# Side-chain substitutions in a minibinder against a Roseateles PEP-CTERM protein

The target is a putative secreted protein from Roseateles that carries a PEP-CTERM sorting signal. The site lies mainly on its strands, around residues 38–41, 63–67, 96–98 and 122–128, and takes in the loop at 68–72.

Target sequence: MFIKKLALAAAIVATSSAAFANDVVGSPSFAGLTSTYAALHSAGAFTDTFTFMMPGITSASVSITTIGAGVADIDFISATLNSMPLVLTTDAGGFVELLYTPGSYAVTGPLTLVIKGMSAENASYSGTLNVTAVPEPETVALMLAGLGVMGFVARRRRAV

Starting binder sequence: DDDDEEIMKLIEKIKELASDPSKQIEVAQLMKKILKKLEKEYDPEEIQLIQLTLIQTHNQIFQ

Backbone model:
């Protein structure tokens, strides 16, 4: 009995990053070079779209997982990252499904992840996106402008 | 109760396997069994949240 109460309490904490809609549309933030996302669905077909923004992206990898039982079941149909398809792997029962990039995809600019599937009554998935990024020229210019401001402030202190 | 003991055994097995990347699917299958045992104790909306927790734990293990 206490294990079941603990499981529900942990689940309540976990939902702070999740989205619930017929079709989920989101712009997940990054923690360093990793972004996490999730979707909660009721029964029906869905097409979810996640957009990821970071300056200087040169590659990305994606892993999306669902682990289901009973009415908490998602059947993935397909997914794409910037129109490049992900690989779908399922177990024999169709309750454990993974969508992933084989290795990393060479990508630049904004990333768009589109996920299509079918949900039973109440099901969810979660995934990660990892990127490799280098500073853009504008970012370098902003750093140089910031150093210029610091140099200006330092000279003002000396003159005063 | 018997379900609580069985769930604890499944959790211990997951802990044993979690250090081995080749066990990604086997760990998911154990988490599926946990979810199935909990299904009778919670309504569908609560199970959906528990499912998400198991999925995110699996993601953290095999990140």
């Amino acid at each position: 009995m206490f294990i079941k109460k603990l499981a529900l309490a942990a689940a309540i904490v976990a939902t702070s990053s999740a989205a619930f809609a017929n079709d989920v549309v989101g712009s997940p933030s990054f923690a360093g070079l990793t972004s996490t996302y999730a979707a909660l669905h009721s029964a029906g077909a869905f097409t979810d779209t996640f957009t990821f923004m970071m300056p200087g992206i040169t590659s990305a990898s994606v892993s999306i997982t669902t682990i289901g039982a009973g009415v908490a079941d998602i059947d993935f149909i397909s997914a794409t990252l910037n129109s490049m398809p992900l690989v779908l792997t399922t177990d024999a029962g169709g309750f454990v499904e993974l969508l992933y990039t084989p290795g990393s995809y060479a990508v630049t600019g904004p990333l768009t992840l589109v996920i299509k599937g079918m949900s039973a009554e109440n099901a969810s998935y979660s995934g990660t996106l990892n990127v490799t990024a280098v500073p853009e020229p504008e970012t370098v210019a902003l750093m140089l402008a910031g150093l210029g401001v610091m140099g200006f402030v330092a000279r003002r202190r000396r003159a005063v | 109760d018997d379900d609580d003991e069985e769930i604890m055994k499944l959790i211990e097995k997951i802990k044993e396997l979690a250090s081995d990347p080749s066990k990604q699917i086997e760990v998911a299958q154990l988490m599926k069994k946990i979810l199935k045992k909990l299904e009778k104790e919670y309504d569908p909306e609560e199970i959906q949240l528990i499912q998400l927790t198991l999925i995110q734990t699996h993601n953290q293990i095999f990140q």

The 63-residue binder meets this site with its second and third helices. Each mutant is built from and compared with the template, the best design up to that point, and all substitutions are in the binder. Structures and outcomes alike are computed, not measured, so real binding may differ.

## A28I/L35V

A28I/L35V is predicted to be strongly deleterious. In the template's helix 2, A28 rests against target I67 and V96, and L35 against target G68 and A69. The mutant has no reliable pose. Both new residues are β-branched, which helices tolerate poorly, and valine may be too short to reach the loop.

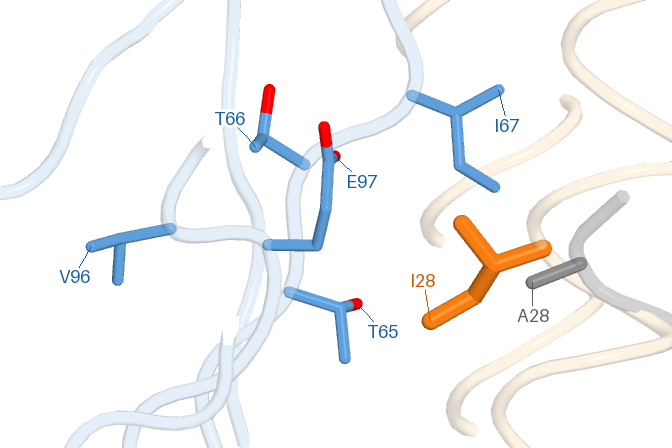
A28I near target T65, I67 and V96, with the old side chain gray, the new one orange and target residues blue. Dashes in these pictures mark polar contacts in a single prediction; the text counts only contacts that most of the models share.

## I25K/L49V/Q63R

I25K/L49V/Q63R is computed to be highly unfavorable. I25 only grazes target L98, L49 lies against target T15, and the terminal Q63 brushes target T34. These modest contacts do not explain why the mutant can no longer be placed with confidence.

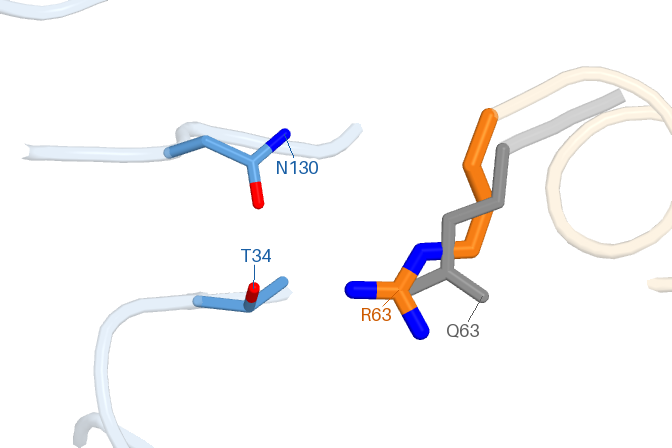
Q63R, overlaid on the template pose, near target T34 and N130.

## D3N/L52K/N59F

The prediction for D3N/L52K/N59F is strongly deleterious. D3 has no stable contact, but in helix 3, L52 covers target A38 and S124, and N59 hydrogen-bonds to target T65 and the S126 backbone. No dependable complex emerges, plausibly because lysine brings charge to a packing position and phenylalanine cannot make those bonds.

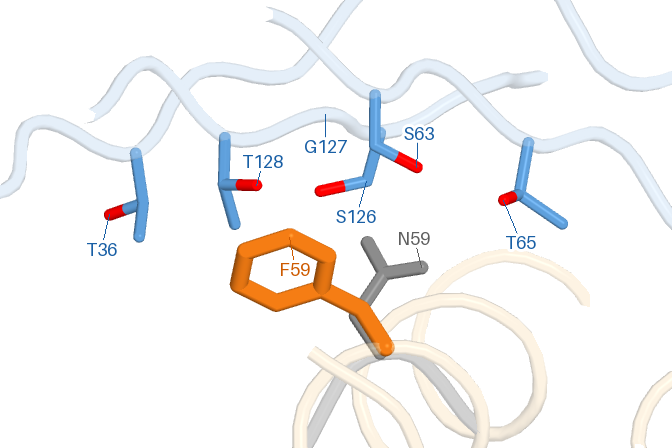
N59F, overlaid on the template pose, near target T65, S126 and T128.

## K32S/P44S/H58F

K32S/P44S/H58F is predicted to be beneficial. In helix 2, K32 gives up a salt bridge to target D91 and contact with target F95, while S32 hydrogen-bonds to the target G68 backbone. At the start of helix 3, proline simply touches target N122, whereas serine hydrogen-bonds to both E121 and N122. F58 extends the histidine's contact with target I67 to T65.

Elsewhere, binder E39 gains a hydrogen bond to the target V71 backbone and binder Q63 one to target S63, while binder Q48 loses its bond to target N122. Small hydroxyls at the loops and a nonpolar ring over the strand may all help, but their shares cannot be separated. This mutant becomes the template.

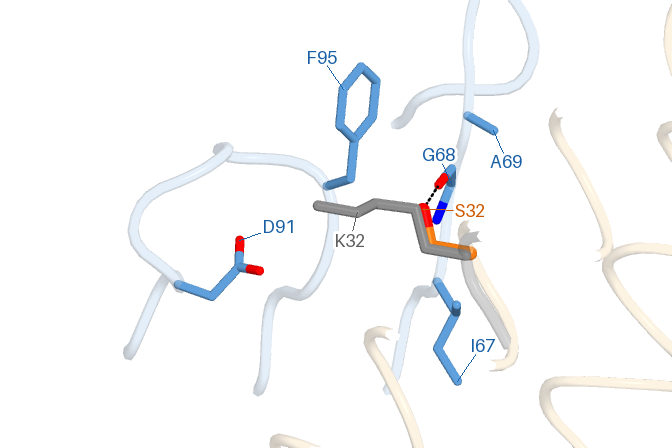
K32S near target G68, D91 and F95.

## Y42N/E46L/F58L

Y42N/E46L/F58L is computed to be markedly unfavorable. Y42, in the loop before helix 3, packs against target K4 and L8, F58 covers target T65 and I67, and E46 has no regular partner. The mutant's position is uncertain, perhaps because both aromatic surfaces disappear together.

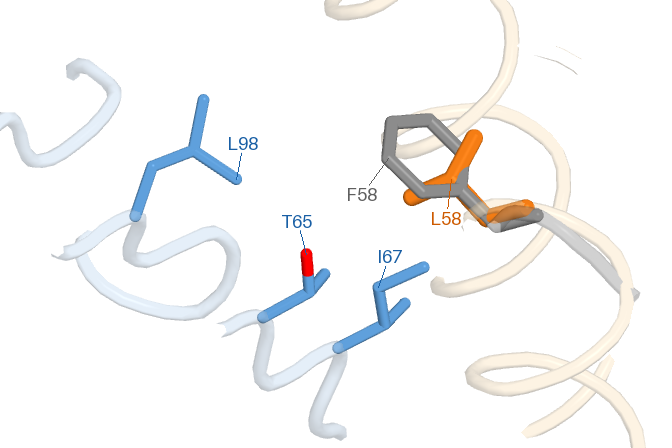
F58L, overlaid on the template pose, near target T65, I67 and L98.

## Q48K/Q51E

Q48K/Q51E is predicted to be severely deleterious. In helix 3, Q48 hydrogen-bonds to the backbone of target H41 and A123, and Q51 to that of target I67, A72 and S124, as well as to the S124 side chain. No reliable pose remains. A glutamine amide both donates and accepts hydrogen bonds, whereas lysine only donates and glutamate only accepts, so neither is likely to sustain this network.

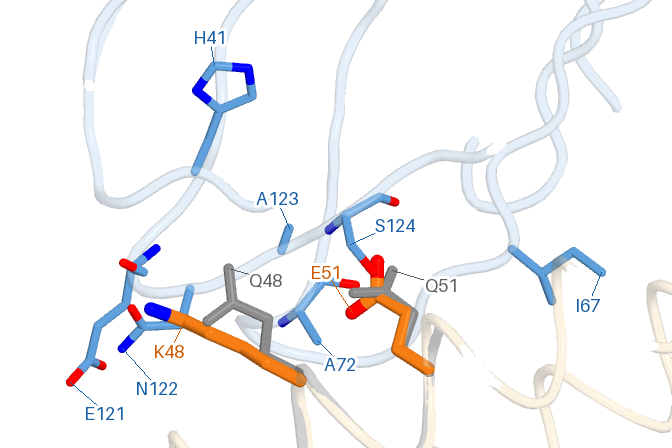
Q48K and Q51E, overlaid on the template pose, near target H41, I67, A72, A123 and S124.

## S32V/L38W/E39D

S32V/L38W/E39D, all in helix 2, is computed to be very unfavorable. Valine trades the serine's bond to target G68 for packing against F95, and the shorter D39 only skims target V71, where glutamate bonded to the backbone. Position 38 makes no lasting contact either way. Binder Q29 also loses its bond to target D91, so weaker polar anchoring is a likely cause.

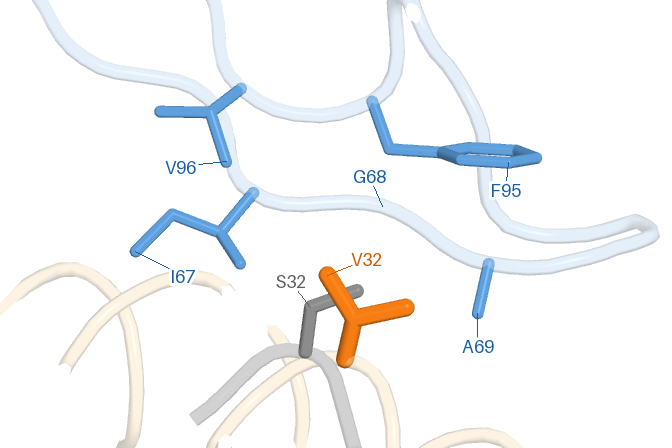
S32V near target G68, A69 and F95.

## S44H/I50Y/I55Y

S44H/I50Y/I55Y is predicted to be strongly deleterious. S44 bonds to target E121 and N122, I50 touches target L8, and I55 sits among target T65, T66, I67, Y125 and S126. The mutant cannot be confidently positioned. All the replacements are larger, and the closely surrounded position 55 seems especially short of room.

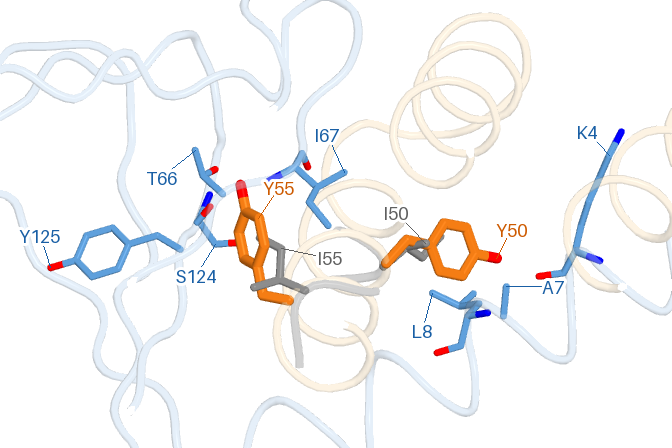
I50Y and I55Y, overlaid on the template pose, near target L8, T66, I67 and Y125.

## Q29H/Y42D/I50Y

For Q29H/Y42D/I50Y, the computed effect is highly unfavorable. H29 keeps the glutamine's hydrogen bond to target D91. D42 replaces tyrosine packing on target K4 and L8 with a salt bridge to K4, and Y50 contacts target K4 and A7 instead of L8. Leaving L8 may be costly, but the contacts do not readily explain so large a decline.

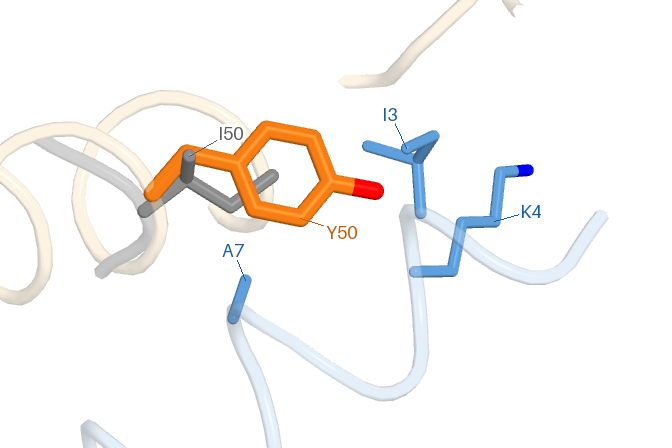
I50Y, with the template binder overlaid on the new pose, near target I3, K4 and A7.

## E41N/Q51W

E41N/Q51W is predicted to be severely deleterious. E41, at the end of helix 2, has no persistent contact, which points suspicion at position 51. An indole probably can neither fit between target I67, A72 and S124 nor reproduce the amide's hydrogen bonds, and no trustworthy pose is obtained.

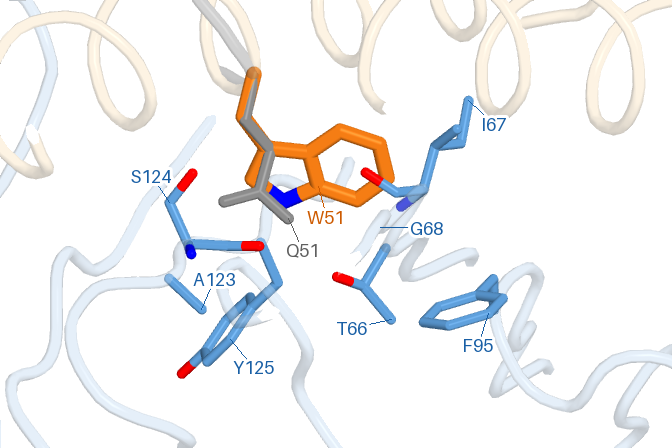
Q51W, overlaid on the template pose, near target I67, A123 and S124.

## Q24D/E46K/L49M

Q24D/E46K/L49M is predicted to be neutral. D24 drops a faint contact with target L98, position 46 stays without a partner, and M49 grazes target L40 where leucine lay against target A11. Binder E39 gains a bond to the target A72 backbone as binder Q51 loses packing there. These peripheral positions appear to tolerate such changes, and the template is unchanged.

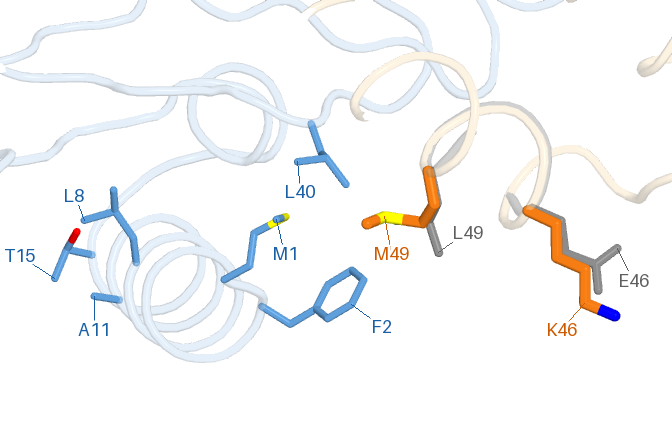
L49M and E46K near target L8, A11, T15 and L40.

## I47A/I50F/L52Y

I47A/I50F/L52Y, all in helix 3, is computed to be strongly unfavorable. I47 makes a marginal contact with target A72, I50 touches target L8, and L52 fits against target A38, L40 and S124. The mutant has no well-defined placement. Tyrosine, like lysine before it, may be a poor match for a spot that leucine fills with a compact nonpolar group.

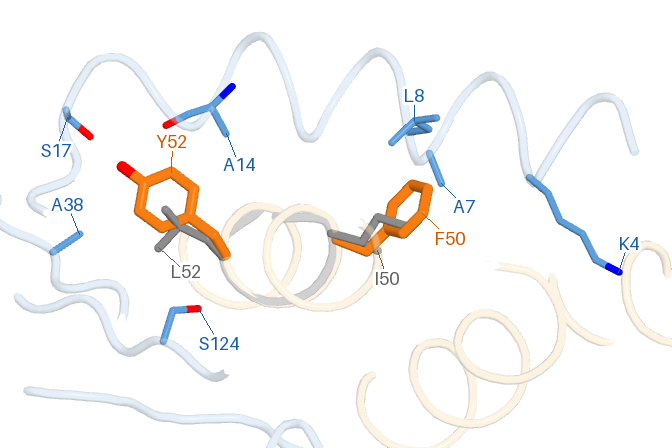
L52Y and I50F, overlaid on the template pose, near target L8, A38 and S124.

## L35Y/I55F

The predicted effect of L35Y/I55F is strongly deleterious. L35 lies on target G68 and A69, and I55 spans the target strands bearing I67 and S126. Rigid rings could hold the helices away from these close-fitting surfaces, which would account for the lack of a credible pose.

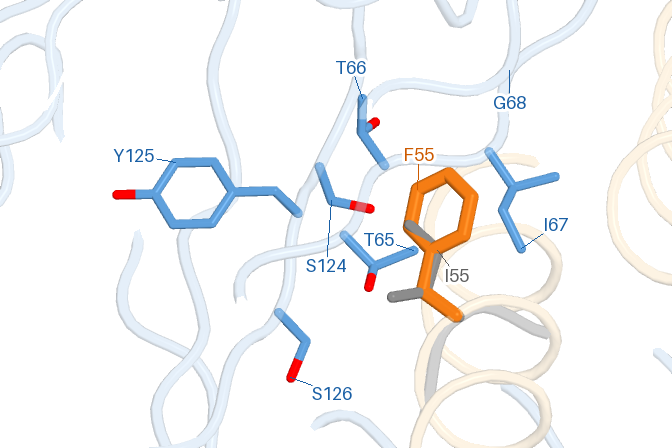
I55F, overlaid on the template pose, near target T65, I67, Y125 and S126.

## A28Y/S44Y

A28Y/S44Y is computed to be highly unfavorable. Y28 reaches beyond target I67 and V96 to T65 and L98, while Y44 packs against target V71, E121 and N122 without the serine's hydrogen bonds. Binder F58 loses its hold on target T65 and I67. The tyrosine at 28 may be competing for that surface, so that its new contacts displace existing ones.

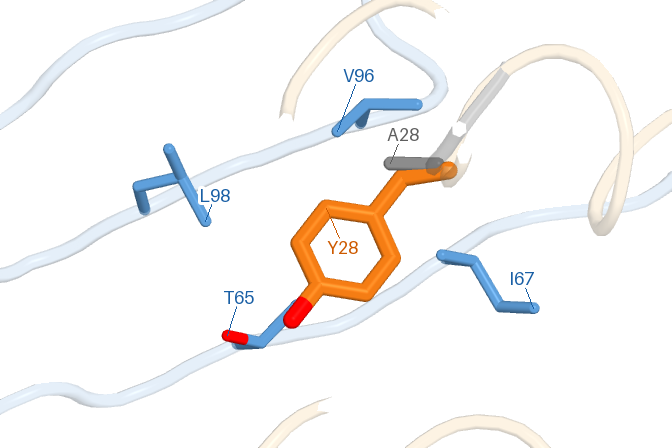
A28Y, with the template binder overlaid on the new pose, near target T65, I67, V96 and L98.

## Q56A/F58N

Q56A/F58N is predicted to be markedly deleterious. Position 56 in helix 3 only brushes the target, at A38 and S126 before and V13 after. N58 retains target I67 but not T65, and binder Q63 leaves target S63. Histidine also reached only I67, which suggests that phenylalanine's broader nonpolar face suits this strand.

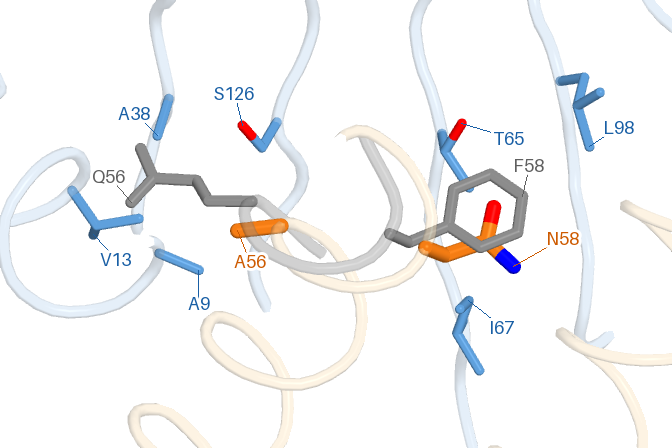
F58N and Q56A near target V13, T65, I67 and S126.

## I25R/A28L

I25R/A28L is computed to be very unfavorable. R25 hydrogen-bonds to target T89 in place of the isoleucine's light contacts, and L28 adds target T65 and L98 to the alanine's partners. However, binder M31 loses target I67, L35 shifts from target G68 to I67, and Q51 loses packing on target A72. As with isoleucine and tyrosine, extra bulk at 28 may disturb how helix 2 sits.

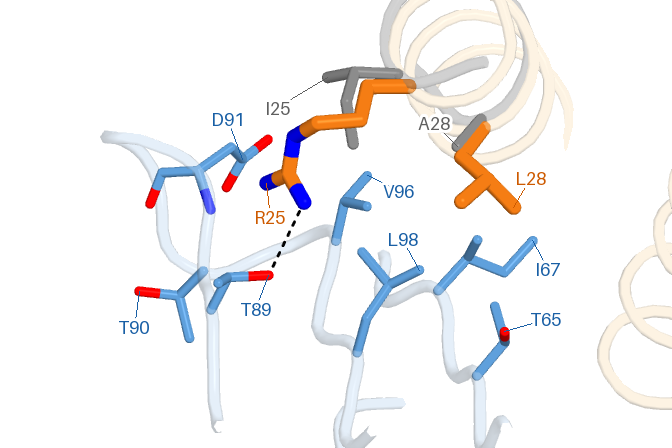
A28L and I25R near target I67, T89, V96 and L98.

## D4E/L38E/Q56F

D4E/L38E/Q56F is predicted to be deleterious. In helix 1, E4 lacks the aspartate's salt bridge to target K4. E38 touches target F2, where leucine had no partner, and F56 turns from faint contacts with target A38 and S126 to pack on I12. Binder Q63 loses a bond to target T65. The new packing apparently does not repay the polar losses.

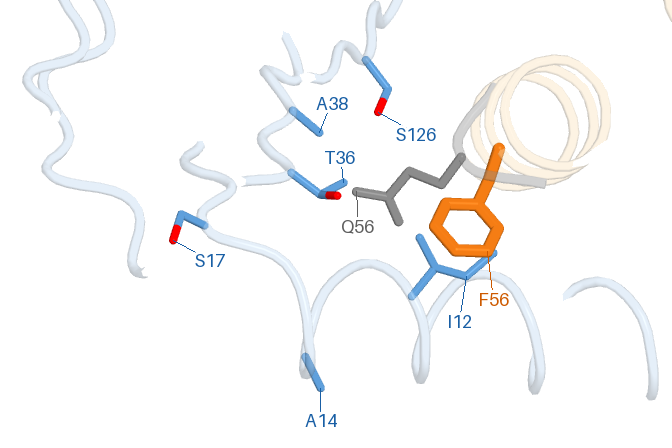
Q56F near target I12, A38 and S126.

## E45K/T57I

E45K/T57I, in helix 3, is computed to be favorable. Position 45 grazes target N122 before and after, and position 57 has no consistent contact, so the contacts leave the gain unexplained. Lysine might suit the nearby acidic E121 of the target, or isoleucine might stabilize the binder, but both ideas are conjecture. This mutant becomes the template.

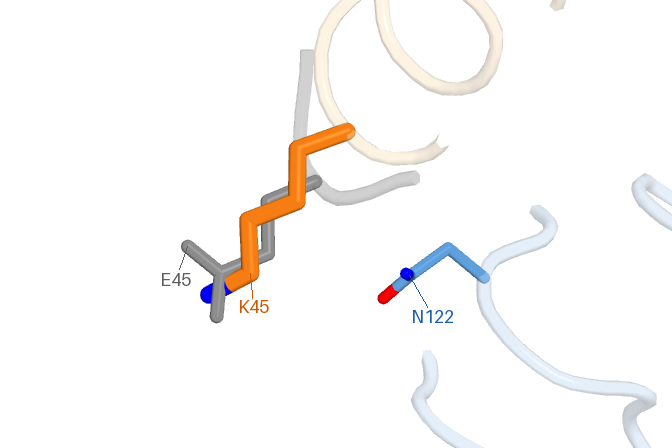
E45K near target N122.

## Y42I/Q51G

Y42I/Q51G is predicted to be severely deleterious. Y42 now makes only slight contact with target I3, whereas Q51 still ties together target I67, A72 and S124. Glycine removes those side-chain bonds and tends to weaken a helix, which probably explains why no reliable pose is found.

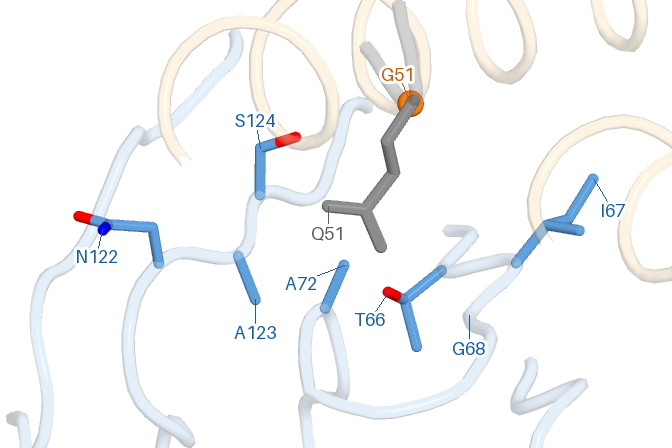
Q51G, overlaid on the template pose, near target I67, A72 and S124.

## The final design and what the target favors

The best design carries K32S/P44S/E45K/T57I/H58F. It is predicted to be much better than the starting binder, and its interface is modelled with confidence.

Final binder sequence: DDDDEEIMKLIEKIKELASDPSKQIEVAQLMSKILKKLEKEYDSKEIQLIQLTLIQIFNQIFQ

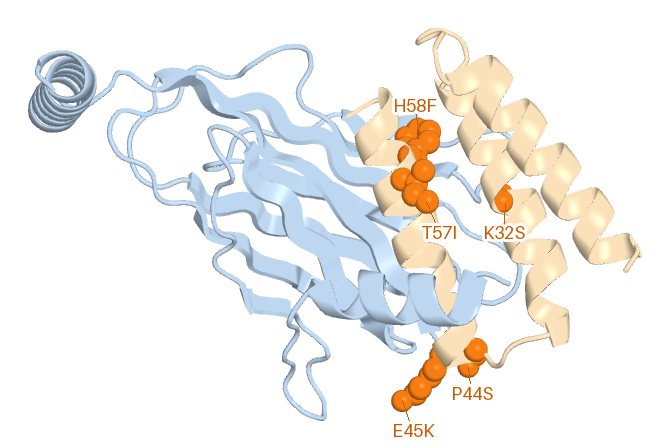
The final complex, with the target pale blue, the binder pale orange and side chains that differ from the start as orange spheres.

The predictions favor a helix 3 that combines amides with well-fitted nonpolar side chains. Binder Q48 and Q51 bond to the target backbone at H41, I67, A72, A123 and S124, and binder N59 to target T65 and S126. Binder L52 covers target A38 and L40, while I55 and F58 cover target T65 and I67.

In helix 2, they favor a small residue at 28 against target I67 and V96, methionine at 31 against I67, and leucine at 35 over G68 and A69. Polar groups secure the edges: binder Q29 to target D91, S32 to G68, E39 to V71, and S44 to E121 and N122. Binder positions 24, 46 and 49 appear more permissive.

The predictions argue against replacing Q51, enlarging A28, putting rings at 35, 50, 52 or 55, bringing charge to 48 or 52, and shrinking F58. Because every mutant combines substitutions, each of these preferences is an inference rather than an isolated effect.